Engineer: The target is a FaeA-like family protein from Enterobacterales, and the sequence I have may be only one domain of it. The binder is an antibody Fv, a heavy and a light variable domain.
Target: MENRKNSTQPSQTDQVFNVISKLCTVQEMQMAPPPESWPSTRDVAEQCDFTIYKARYLLLKLTDSGLVMVTPSPVKNSLRWYK
Starting binder, heavy then light: VH: QVQLPESGPRLVKPSETLSLTCSVSGESFSPRTNDETWIRQHPGKGLEWIGNIFYDGDMSYSPSLKTRLTISIDTSKNQFYLRLNSATAADTAVYYCARLTLLKSSDGQVAFAMDVWGQGTTVTVSS VL: DIVMTQSPLSLPVTPGEPASISCRSSQSLDEDNGDTTLDWYLQKPGQSPQLLIYLVENRFSGVPDRFSGSGSGTYFTLKISRVEAEDVGVYYCMQLNHEPFTFGQGTKVEIK

In silico complex, binder last:
């Protein structure tokens, strides 16, 4: 059995990055929108069909690599993420 | 040095609620990268994961305890709470809280691990 | 749930002797992003558990280099190249890939 079907799918980290890029791109690149409008961990988890744990883990990995920003504390009862 | 002492009543009667507090102290606590985990160890047995609470306020619970379990956080006090309703003798254990944090390896990989553990508190459920 | 099975459950060793502990998962712990969140913890007598190894093979700060981890997929190994008296205790593997997080049964290492 080959894994060709699986090799054409983005990694879980890429899926999260694509989702956060999509959620942020709906807003134009004139100015960073206010943090209240940034995606929450739950928004990302639901779009990726991941658990909150998985989404948080992958978002923190992306933040460590400098590809995603996170609010220093919860905004509207959740950490907020931006590309 | 981060410390996570557990506290709460050590004797609980059957059918009552087991309640514990984990108090986080020391520098280096970062709400963005630090979550809390509850682990228990029955007498003479191994370790059992009970649940997590993430700084986001979301929780996850062991399926075997989910219907009786509440984990919560007070970020202003850096305190984490465990409540286990309808206690039975099977809940007698040493209860640990542990910091769930993102560690970075020397080659730049990252992963969650429980890097700091409390000293544990023994809870006995008995009439 | 991912079941973690350790072998052996009891490991008496002579000081200076190597030791090897295996941990098998009921399903692969390899993720498509390359992350395999498999940890090793040591509980010394009368103490809380302490982290030894994270991400299969990475030693936590302060852990001696006589400890090494390896493995992939469903099979993982902790090795102690030369066991010392302070290494006695119960060793647990744990997976943090998928909730519920699960531990192996533990391996009790003792000096014989």
């Amino acid at each position: 059995m080959e894994n060709r079907k699986n090799s054409t799918q983005p990694s879980q980290t890429d899926q999260v990055f694509n989702v956060i890029s999509k959620l942020c791109t709906v807003q134009e690149m004139q100015m960073a929108p206010p943090p209240e409008s940034w995606p929450s961990t739950r928004d990302v988890a639901e779009q990726c069909d991941f658990t909150i744990y998985k989404a948080r883990y992958l978002l923190l990995k992306l933040t460590d690599s400098g590809l995603v920003m996170v609010t220093p504390s919860p905004v509207k009862n959740s950490l907020r993420w931006y590309k | 040095q981060v410390q996570l002492p557990e506290s709460g009543p050590r004797l609980v009667k059957p059918s009552e609620t087991l309640s514990l507090t984990c108090s986080v102290s020391g520098e280096s606590f970062s709400p963005r990268t630090n979550d809390e985990t509850w682990i228990r160890q029955h007498p003479g047995k191994g370790l059992e994961w009970i649940g997590n609470i993430f700084y986001d306020g979301d929780m996850s619970y062991s399926p075997s305890l989910k219907t009786r379990l509440t984990i919560s956080i007070d970020t202003s006090k850096n305190q984490f709470y465990l409540r286990l309703n309808s206690a039975t003798a099977a809940d007698t254990a040493v209860y640990y809280c542990a910091r769930l944090t993102l560690l970075k390896s020397s080659d730049g990989q990252v992963a969650f691990a429980m890097d700091v553990w409390g000293q544990g508190t023994t809870v006995t459920v008995s009439s | 749930d991912i079941v973690m099975t350790q072998s052996p459950l009891s490991l008496p060793v002579t000081p200076g002797e190597p030791a090897s502990i295996s941990c098998r998962s009921s399903q692969s712990l390899d993720e498509d992003n390359g992350d395999t969140t498999l940890d090793w913890y040591l509980q010394k007598p009368g103490q809380s558990p302490q982290l030894l190894i994270y991400l299969v093979e990475n030693r936590f700060s302060g852990v001696p280099d006589r400890f090494s981890g390896s493995g992939s997929g469903t099979y993982f190994t902790l090795k102690i190249s030369r066991v010392e008296a302070e290494d006695v205790g119960v060793y647990y593997c744990m997976q943090l890939n998928h909730e519920p997080f699960t531990f192996g049964q533990g391996t009790k290492v003792e000096i014989k």
What does the site look like?

Analyst: It combines helix surface with nearby loops. Tyr53 and Tyr57 offer aromatic surface, Ile52 and Leu60 offer greasy patches, and Arg42, Lys54, Arg56 and Lys61 supply positive charge. Loops around Ser11 and from Val70 to Leu79 form the edges. Binder residues carry H: or L:, and residues without a prefix are the target's. Numbers run sequentially along each chain, not in an antibody scheme. Structures and binding changes alike are computed predictions; no measurement confirms them.

Engineer: Does the binder bind the target better with H:p.Val110Leu and L:p.Leu96Gly together?

Analyst: No, it is predicted to bind about the same, so the starting design remains the running best. H:Val110, in CDR-H3, makes a backbone hydrogen bond to Tyr57 and packs against Lys61. Leu keeps both contacts and also reaches Asp64. In CDR-L3, L:Leu96 has a backbone hydrogen bond to Tyr53, which Gly loses, leaving only slight contact. L:Glu99 newly packs on Thr51. A gain at one position may be offsetting a loss at the other, but the pair can't show that.

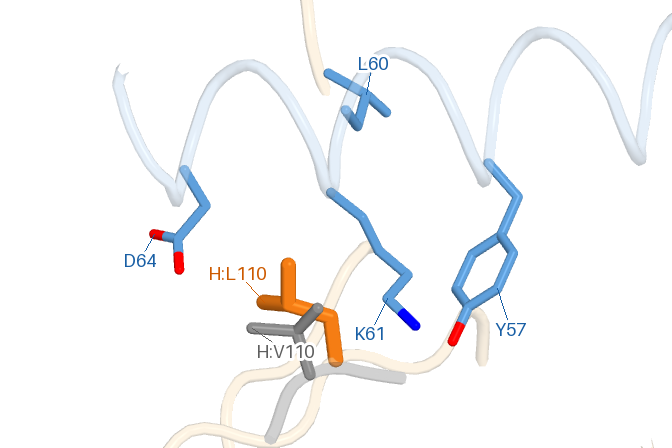
H:p.Val110Leu with target residues Tyr57, Leu60, Lys61 and Asp64; the old side chain is gray, the new one orange and the target blue. Dashes in these pictures mark polar contacts in a single prediction; the text follows the consensus of the predictions, so the two can differ.

Engineer: Is the mutant with L:p.His98Tyr and L:p.Glu99Arg a worse binder than the running best?

Analyst: Yes, it is predicted to bind far worse, and it is dropped. Both swaps are in CDR-L3. L:His98 has no lasting contact with the target, and L:Glu99 only grazes Tyr53. The model can't place either new side chain reliably, so there are no new contacts to interpret. One possible factor is charge: Arg replaces a negative side chain with a positive one on a face that already includes Lys54. The two swaps can't be separated.

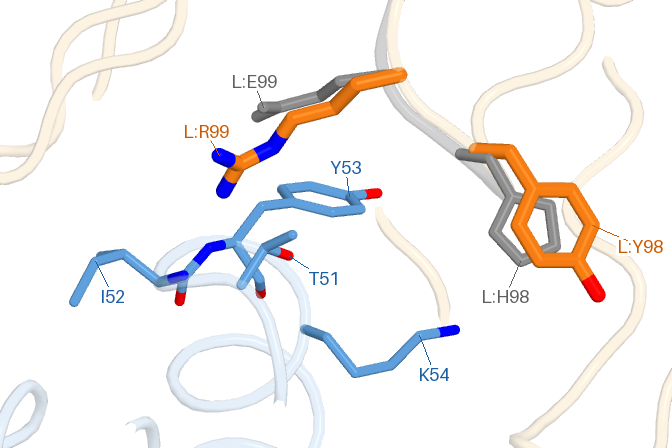
L:p.Glu99Arg and L:p.His98Tyr, laid onto the earlier design's pose, with target residues Thr51, Ile52, Tyr53 and Lys54.

Engineer: Claim: the mutant with H:p.Asp58Phe and L:p.Phe101Lys is a better binder than the running best. Agree or disagree?

Analyst: Disagree; the prediction is far worse, and the running best stands. H:Asp58, in CDR-H2, forms a salt bridge with Arg42 and packs on Ile52. L:Phe101, in CDR-L3, packs on Tyr53. Neither replacement has a trustworthy position in the model. Phe can't pair with Arg42's charge, and Lys gives up the aromatic ring facing Tyr53. Either loss could contribute, and this mutant doesn't say which matters more.

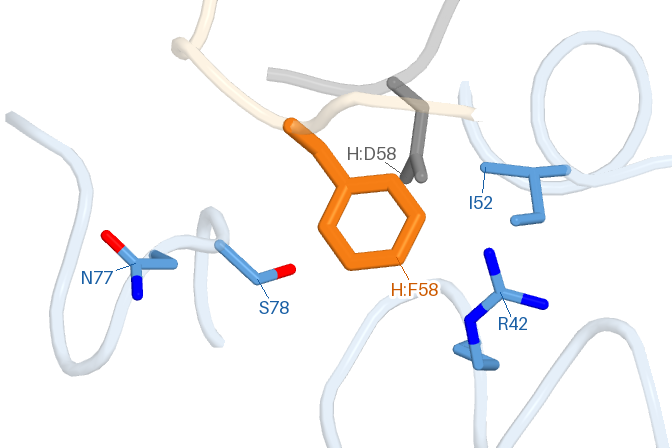
H:p.Asp58Phe with target residues Arg42, Ile52, Asn77 and Ser78.

Engineer: Does the binder bind better with H:p.Asp58Lys alone?

Analyst: No, it is expected to bind far worse, so this swap isn't carried forward. The original Asp pairs with Arg42 and packs on Ile52, whereas the new Lys has no dependable placement. Here the swap stands alone, so the predicted loss belongs to this position. The likely reason is that Lys puts a positive charge where the binder had a negative one facing Arg42, turning attraction into repulsion.

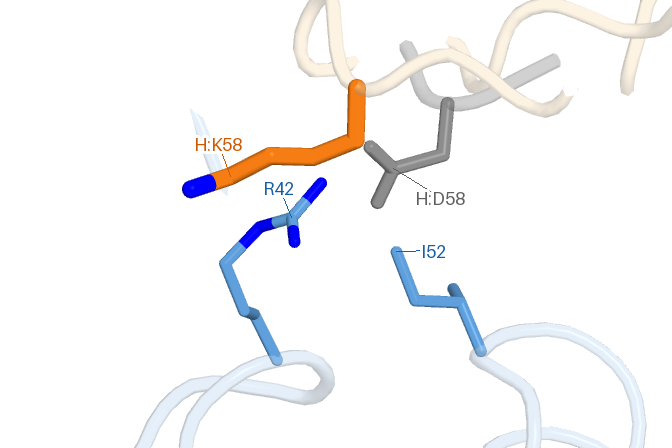
H:p.Asp58Lys with target residues Arg42 and Ile52.

Engineer: Is the mutant with H:p.Arg32Glu and H:p.Asp56Ser a worse binder than the running best?

Analyst: Yes, it is predicted to bind worse, and the running best is unchanged. H:Arg32, in CDR-H1, makes a backbone hydrogen bond to Arg56 and packs on Val70. H:Asp56, in CDR-H2, packs on Leu79 and its side chain hydrogen-bonds to that residue's backbone. The model is unsure where both new side chains go. Ser is shorter than Asp and uncharged, so it may not hold the Leu79 contact, but the role of Glu can't be separated from it.

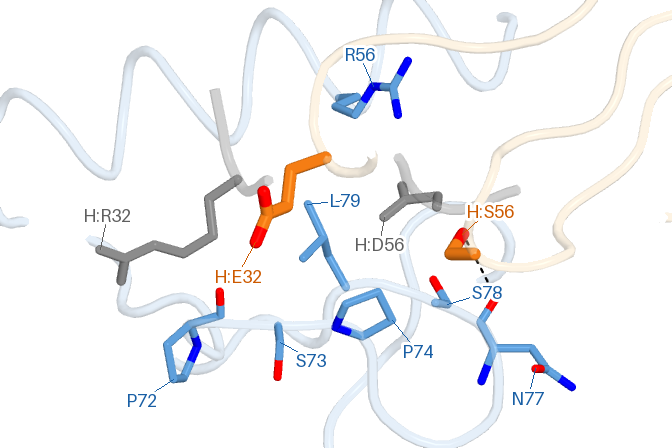
H:p.Asp56Ser and H:p.Arg32Glu with target residues Arg56, Pro72, Ser73, Pro74, Asn77, Ser78 and Leu79.

Engineer: Claim: the L:p.Asn33Asp mutant is a better binder than the running best. Agree or disagree?

Analyst: Disagree; it is predicted to be about equal, and it isn't kept. L:Asn33, in CDR-L1, hydrogen-bonds to Thr13. Asp keeps a bond there, adds one to Ser11 and one to Thr13's backbone, and forms a salt bridge with Lys61. The negative charge suits Lys61, yet the longer list of contacts brings no predicted gain. The contacts don't explain why.

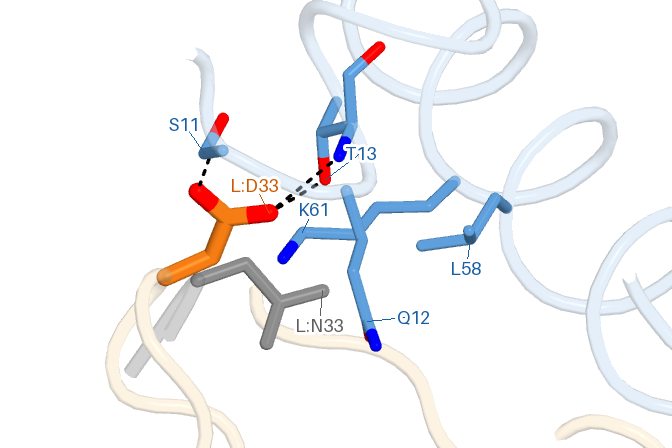
L:p.Asn33Asp with target residues Ser11, Gln12, Thr13, Leu58 and Lys61.

Engineer: Does the binder bind better with H:p.Val110Leu on its own?

Analyst: Yes, it is predicted to bind better, and it becomes the new running best. Leu keeps the backbone hydrogen bond to Tyr57 and the packing on Lys61, and extends to Asp64. The larger nonpolar side chain probably covers more of this surface. The gain comes despite losing H:Asp56's hydrogen bond to Leu79's backbone and L:Asp32's packing on Ser11. Since the same swap paired with L:p.Leu96Gly came out level, Gly at L:96 probably carries a cost.

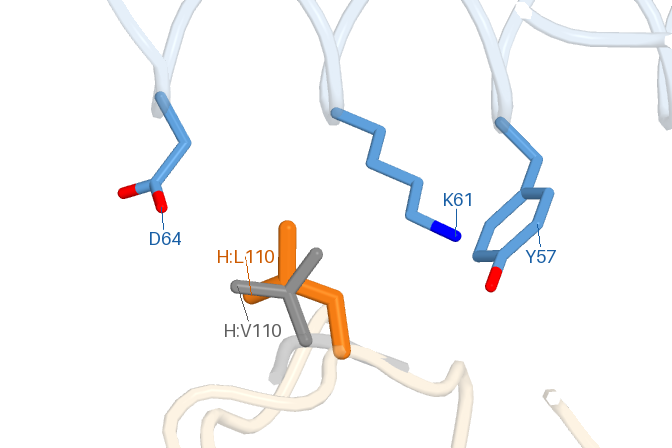
H:p.Val110Leu with target residues Tyr57, Lys61 and Asp64.

Engineer: Is the mutant with H:p.Asp58Trp and L:p.Asn33Asp, built on that design, a worse binder than the running best?

Analyst: No, it is predicted to bind better, and both swaps are carried forward. H:Trp58 gives up the salt bridge with Arg42 but packs on Ile52 and Tyr53. L:Asp33 again bonds to Ser11 and Thr13 and pairs with Lys61. Around them, H:Asp56 shifts from Thr41 to Pro74, while H:Phe54 loses its packing on Ile52. Trp's broad aromatic surface plausibly makes up for the lost charge pair. L:p.Asn33Asp alone was neutral on the earlier design, which points towards Trp, but H:p.Asp58Trp is never tested alone.

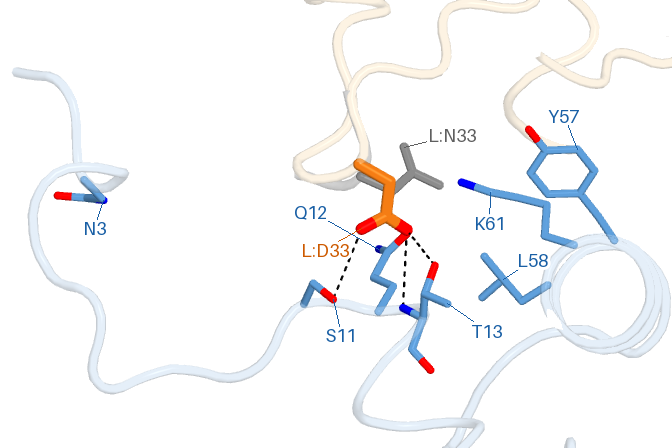
L:p.Asn33Asp with target residues Asn3, Ser11, Gln12, Thr13, Tyr57, Leu58 and Lys61.

Engineer: Claim: the L:p.Asp35Asn mutant is a better binder than the running best. Agree or disagree?

Analyst: Disagree; it is predicted to bind far worse, and it is set aside. L:Asp35, in CDR-L1, hydrogen-bonds to Tyr57, packs on Tyr57 and Lys61, and forms a salt bridge with Lys61. The model gives no settled position for Asn. Asn is close to Asp in size but has no charge to pair with Lys61, which may be part of the loss.

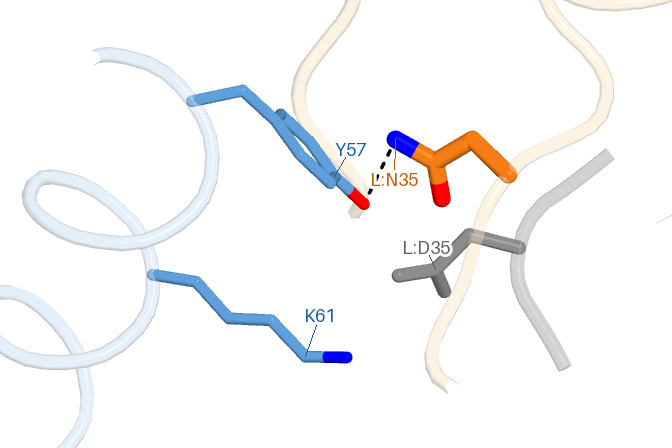
L:p.Asp35Asn with target residues Tyr57 and Lys61.

Engineer: Does the binder bind better with L:p.Glu31Gln and L:p.Asp35Met together?

Analyst: No, the prediction is far worse, so neither swap is kept. L:Glu31 forms a salt bridge with Lys54, and L:Asp35 has the Tyr57 and Lys61 contacts just described. Both replacements are poorly resolved in the model. The pair removes two negative charges facing two lysines, a plausible cause. Changing L:35 alone was already costly, so the share due to Gln remains unknown.

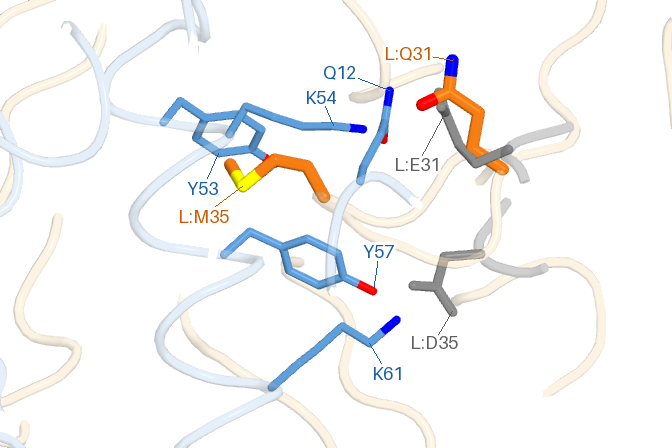
L:p.Asp35Met and L:p.Glu31Gln, laid onto the earlier design's pose, with target residues Gln12, Tyr53, Lys54, Tyr57 and Lys61.

Engineer: Is the mutant with H:p.Pro31Met and H:p.Asp56Ser a worse binder than the running best?

Analyst: Yes, it is predicted to bind far worse, and the running best holds. H:Pro31, in CDR-H1, packs on Ser73, and H:Asp56 now packs on Pro74 and Ser78. Neither new side chain is placed with any certainty. Met is more flexible than Pro and Ser is smaller than Asp, so either could weaken the grip on this loop. H:p.Asp56Ser has now appeared in two losing pairs, but never by itself.

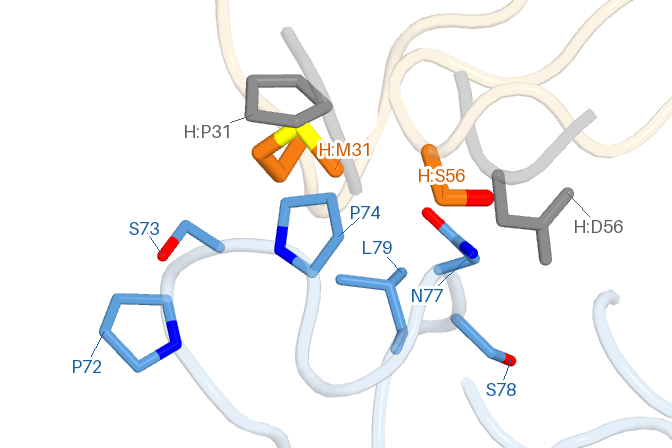
H:p.Pro31Met and H:p.Asp56Ser with target residues Pro72, Ser73, Pro74, Asn77, Ser78 and Leu79.

Engineer: Claim: the H:p.Phe112Ile mutant is a better binder than the running best. Agree or disagree?

Analyst: Disagree; it is predicted to bind worse, and Phe stays. H:Phe112, in CDR-H3, packs on Tyr53 and Tyr57. Ile still touches both, but H:Leu102 and L:Asp35 lose their packing on Tyr57. Ile is smaller and has no aromatic ring, so it probably fills the space beside the two tyrosines less well.

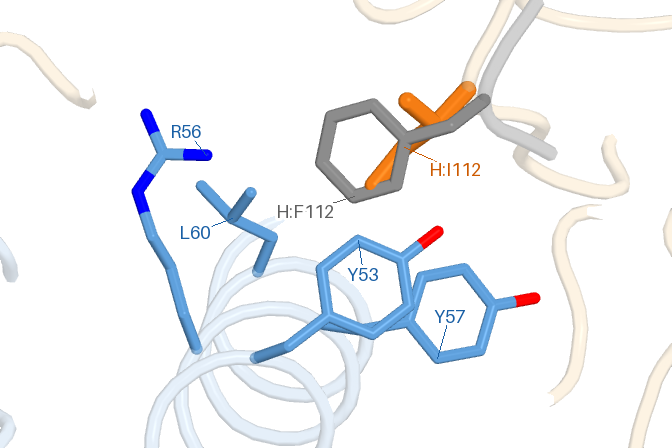
H:p.Phe112Ile with target residues Tyr53, Arg56, Tyr57 and Leu60.

Engineer: Does the binder bind better with L:p.Gly34Val and L:p.Asp35Asn together?

Analyst: Yes, it is predicted to bind better, and the pair joins the running best. L:Gly34 makes no stable contact, whereas Val packs on Tyr57. L:Asn35 keeps a hydrogen bond to Tyr57 and adds one through its backbone, but loses the Lys61 salt bridge. L:Asp33 also gives up its salt bridge there, while L:Glu31, L:Asp32 and L:Asp33 gain bonds to Gln12. Asn alone was far worse, so the lost charge can't be the whole story; the nonpolar contact from Val may be what makes Asn workable.

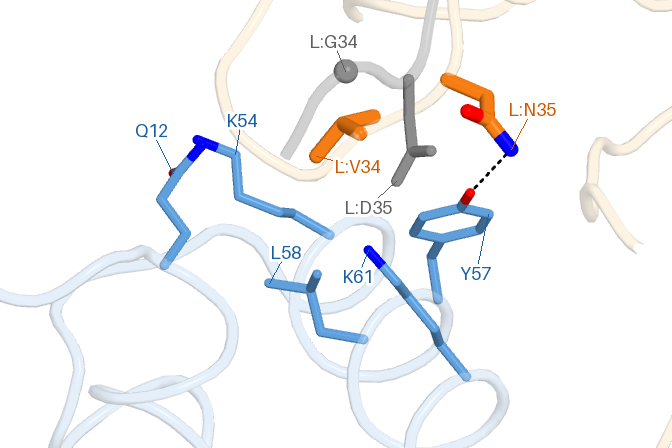
L:p.Asp35Asn and L:p.Gly34Val with target residues Gln12, Lys54, Tyr57, Leu58 and Lys61.

Engineer: Is the mutant with H:p.Pro31Ile and H:p.Arg32Ile a worse binder than the running best?

Analyst: No, it is predicted to bind about the same, so the running best doesn't change. Ile at H:31 still packs on Ser73. Ile at H:32 keeps Arg's packing on Val70 and Pro72 and adds Leu79. Nonpolar Ile suits these neighbors, which may be why losing Arg's charge costs little overall.

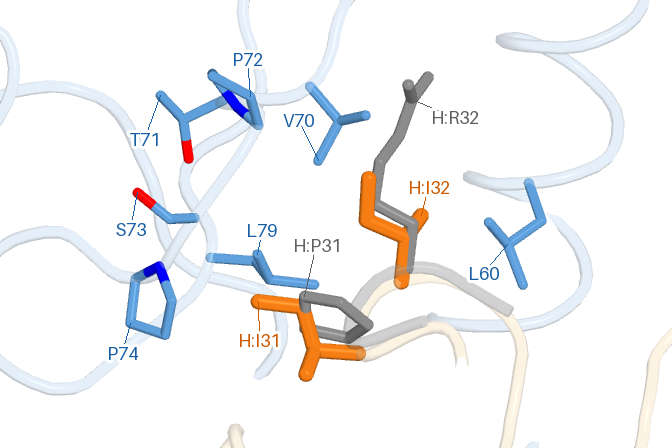
H:p.Arg32Ile and H:p.Pro31Ile with target residues Leu60, Val70, Thr71, Pro72, Ser73, Pro74 and Leu79.

Engineer: Claim: the H:p.Tyr55Leu mutant is a better binder than the running best. Agree or disagree?

Analyst: Disagree; it is predicted to be about equal, and Tyr remains. H:Tyr55, in CDR-H2, only brushes Pro74, and so does Leu. With so little contact, the side chain probably matters little here. New hydrogen bonds from H:Pro31 to Arg56 and from H:Asp56 to Ser78 and Leu79 bring no predicted advantage.

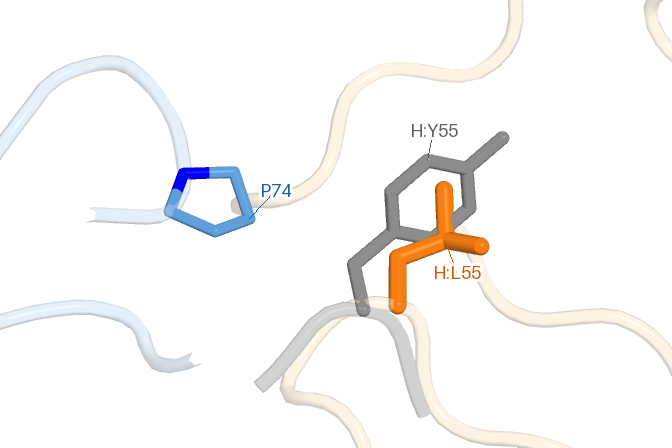
H:p.Tyr55Leu with target residue Pro74.

Engineer: Which design finishes as the best overall?

Analyst: The one with H:p.Val110Leu, H:p.Asp58Trp, L:p.Asn33Asp, L:p.Gly34Val and L:p.Asp35Asn. It is predicted to bind far better than the start, though its modelled interface is only moderately confident.
Final binder, heavy then light: VH: QVQLPESGPRLVKPSETLSLTCSVSGESFSPRTNDETWIRQHPGKGLEWIGNIFYDGWMSYSPSLKTRLTISIDTSKNQFYLRLNSATAADTAVYYCARLTLLKSSDGQLAFAMDVWGQGTTVTVSS VL: DIVMTQSPLSLPVTPGEPASISCRSSQSLDEDDVNTTLDWYLQKPGQSPQLLIYLVENRFSGVPDRFSGSGSGTYFTLKISRVEAEDVGVYYCMQLNHEPFTFGQGTKVEIK

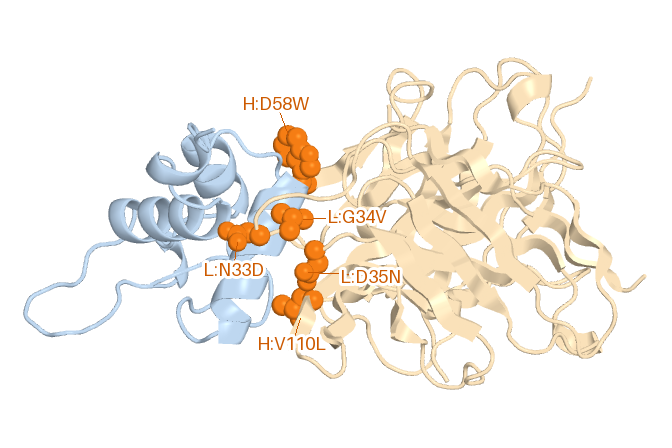
The whole final complex, with the target pale blue, the binder pale orange and the side chains that differ from the start shown as orange spheres.

Engineer: What does this target want from a binder?

Analyst: The predictions favor nonpolar and aromatic side chains around Tyr53 and Tyr57. Phe suits H:112 better than Ile, and Leu suits H:110 better than Val. At H:58, Trp does well alongside L:Asp33, while Lys beside Arg42 is to be avoided; Phe was tried only with a second swap, so it remains open.

In CDR-L1, L:34 and L:35 are best treated together. Asn at L:35 is predicted to fail beside Gly34 but to work beside Val34. Asp at L:33 is neutral alone and acceptable in the winning combination. L:Glu31 faces Lys54 and is worth keeping, though its swap was never isolated.

In CDR-L3, Leu at L:96 looks preferable to Gly, and the losing pair at L:98 and L:99 advises caution there. At the loop edge, H:32 accepts Arg or Ile, H:31 accepts Pro or Ile, and H:55 tolerates Tyr or Leu. Ser at H:56 is a risk, since both pairs containing it lose. H:Asp35 with Arg56 and H:Lys104 with Asp64 are charge pairs in the final model that no swap tests, so keeping them is the cautious choice. Finally, extra contacts alone don't guarantee a better prediction.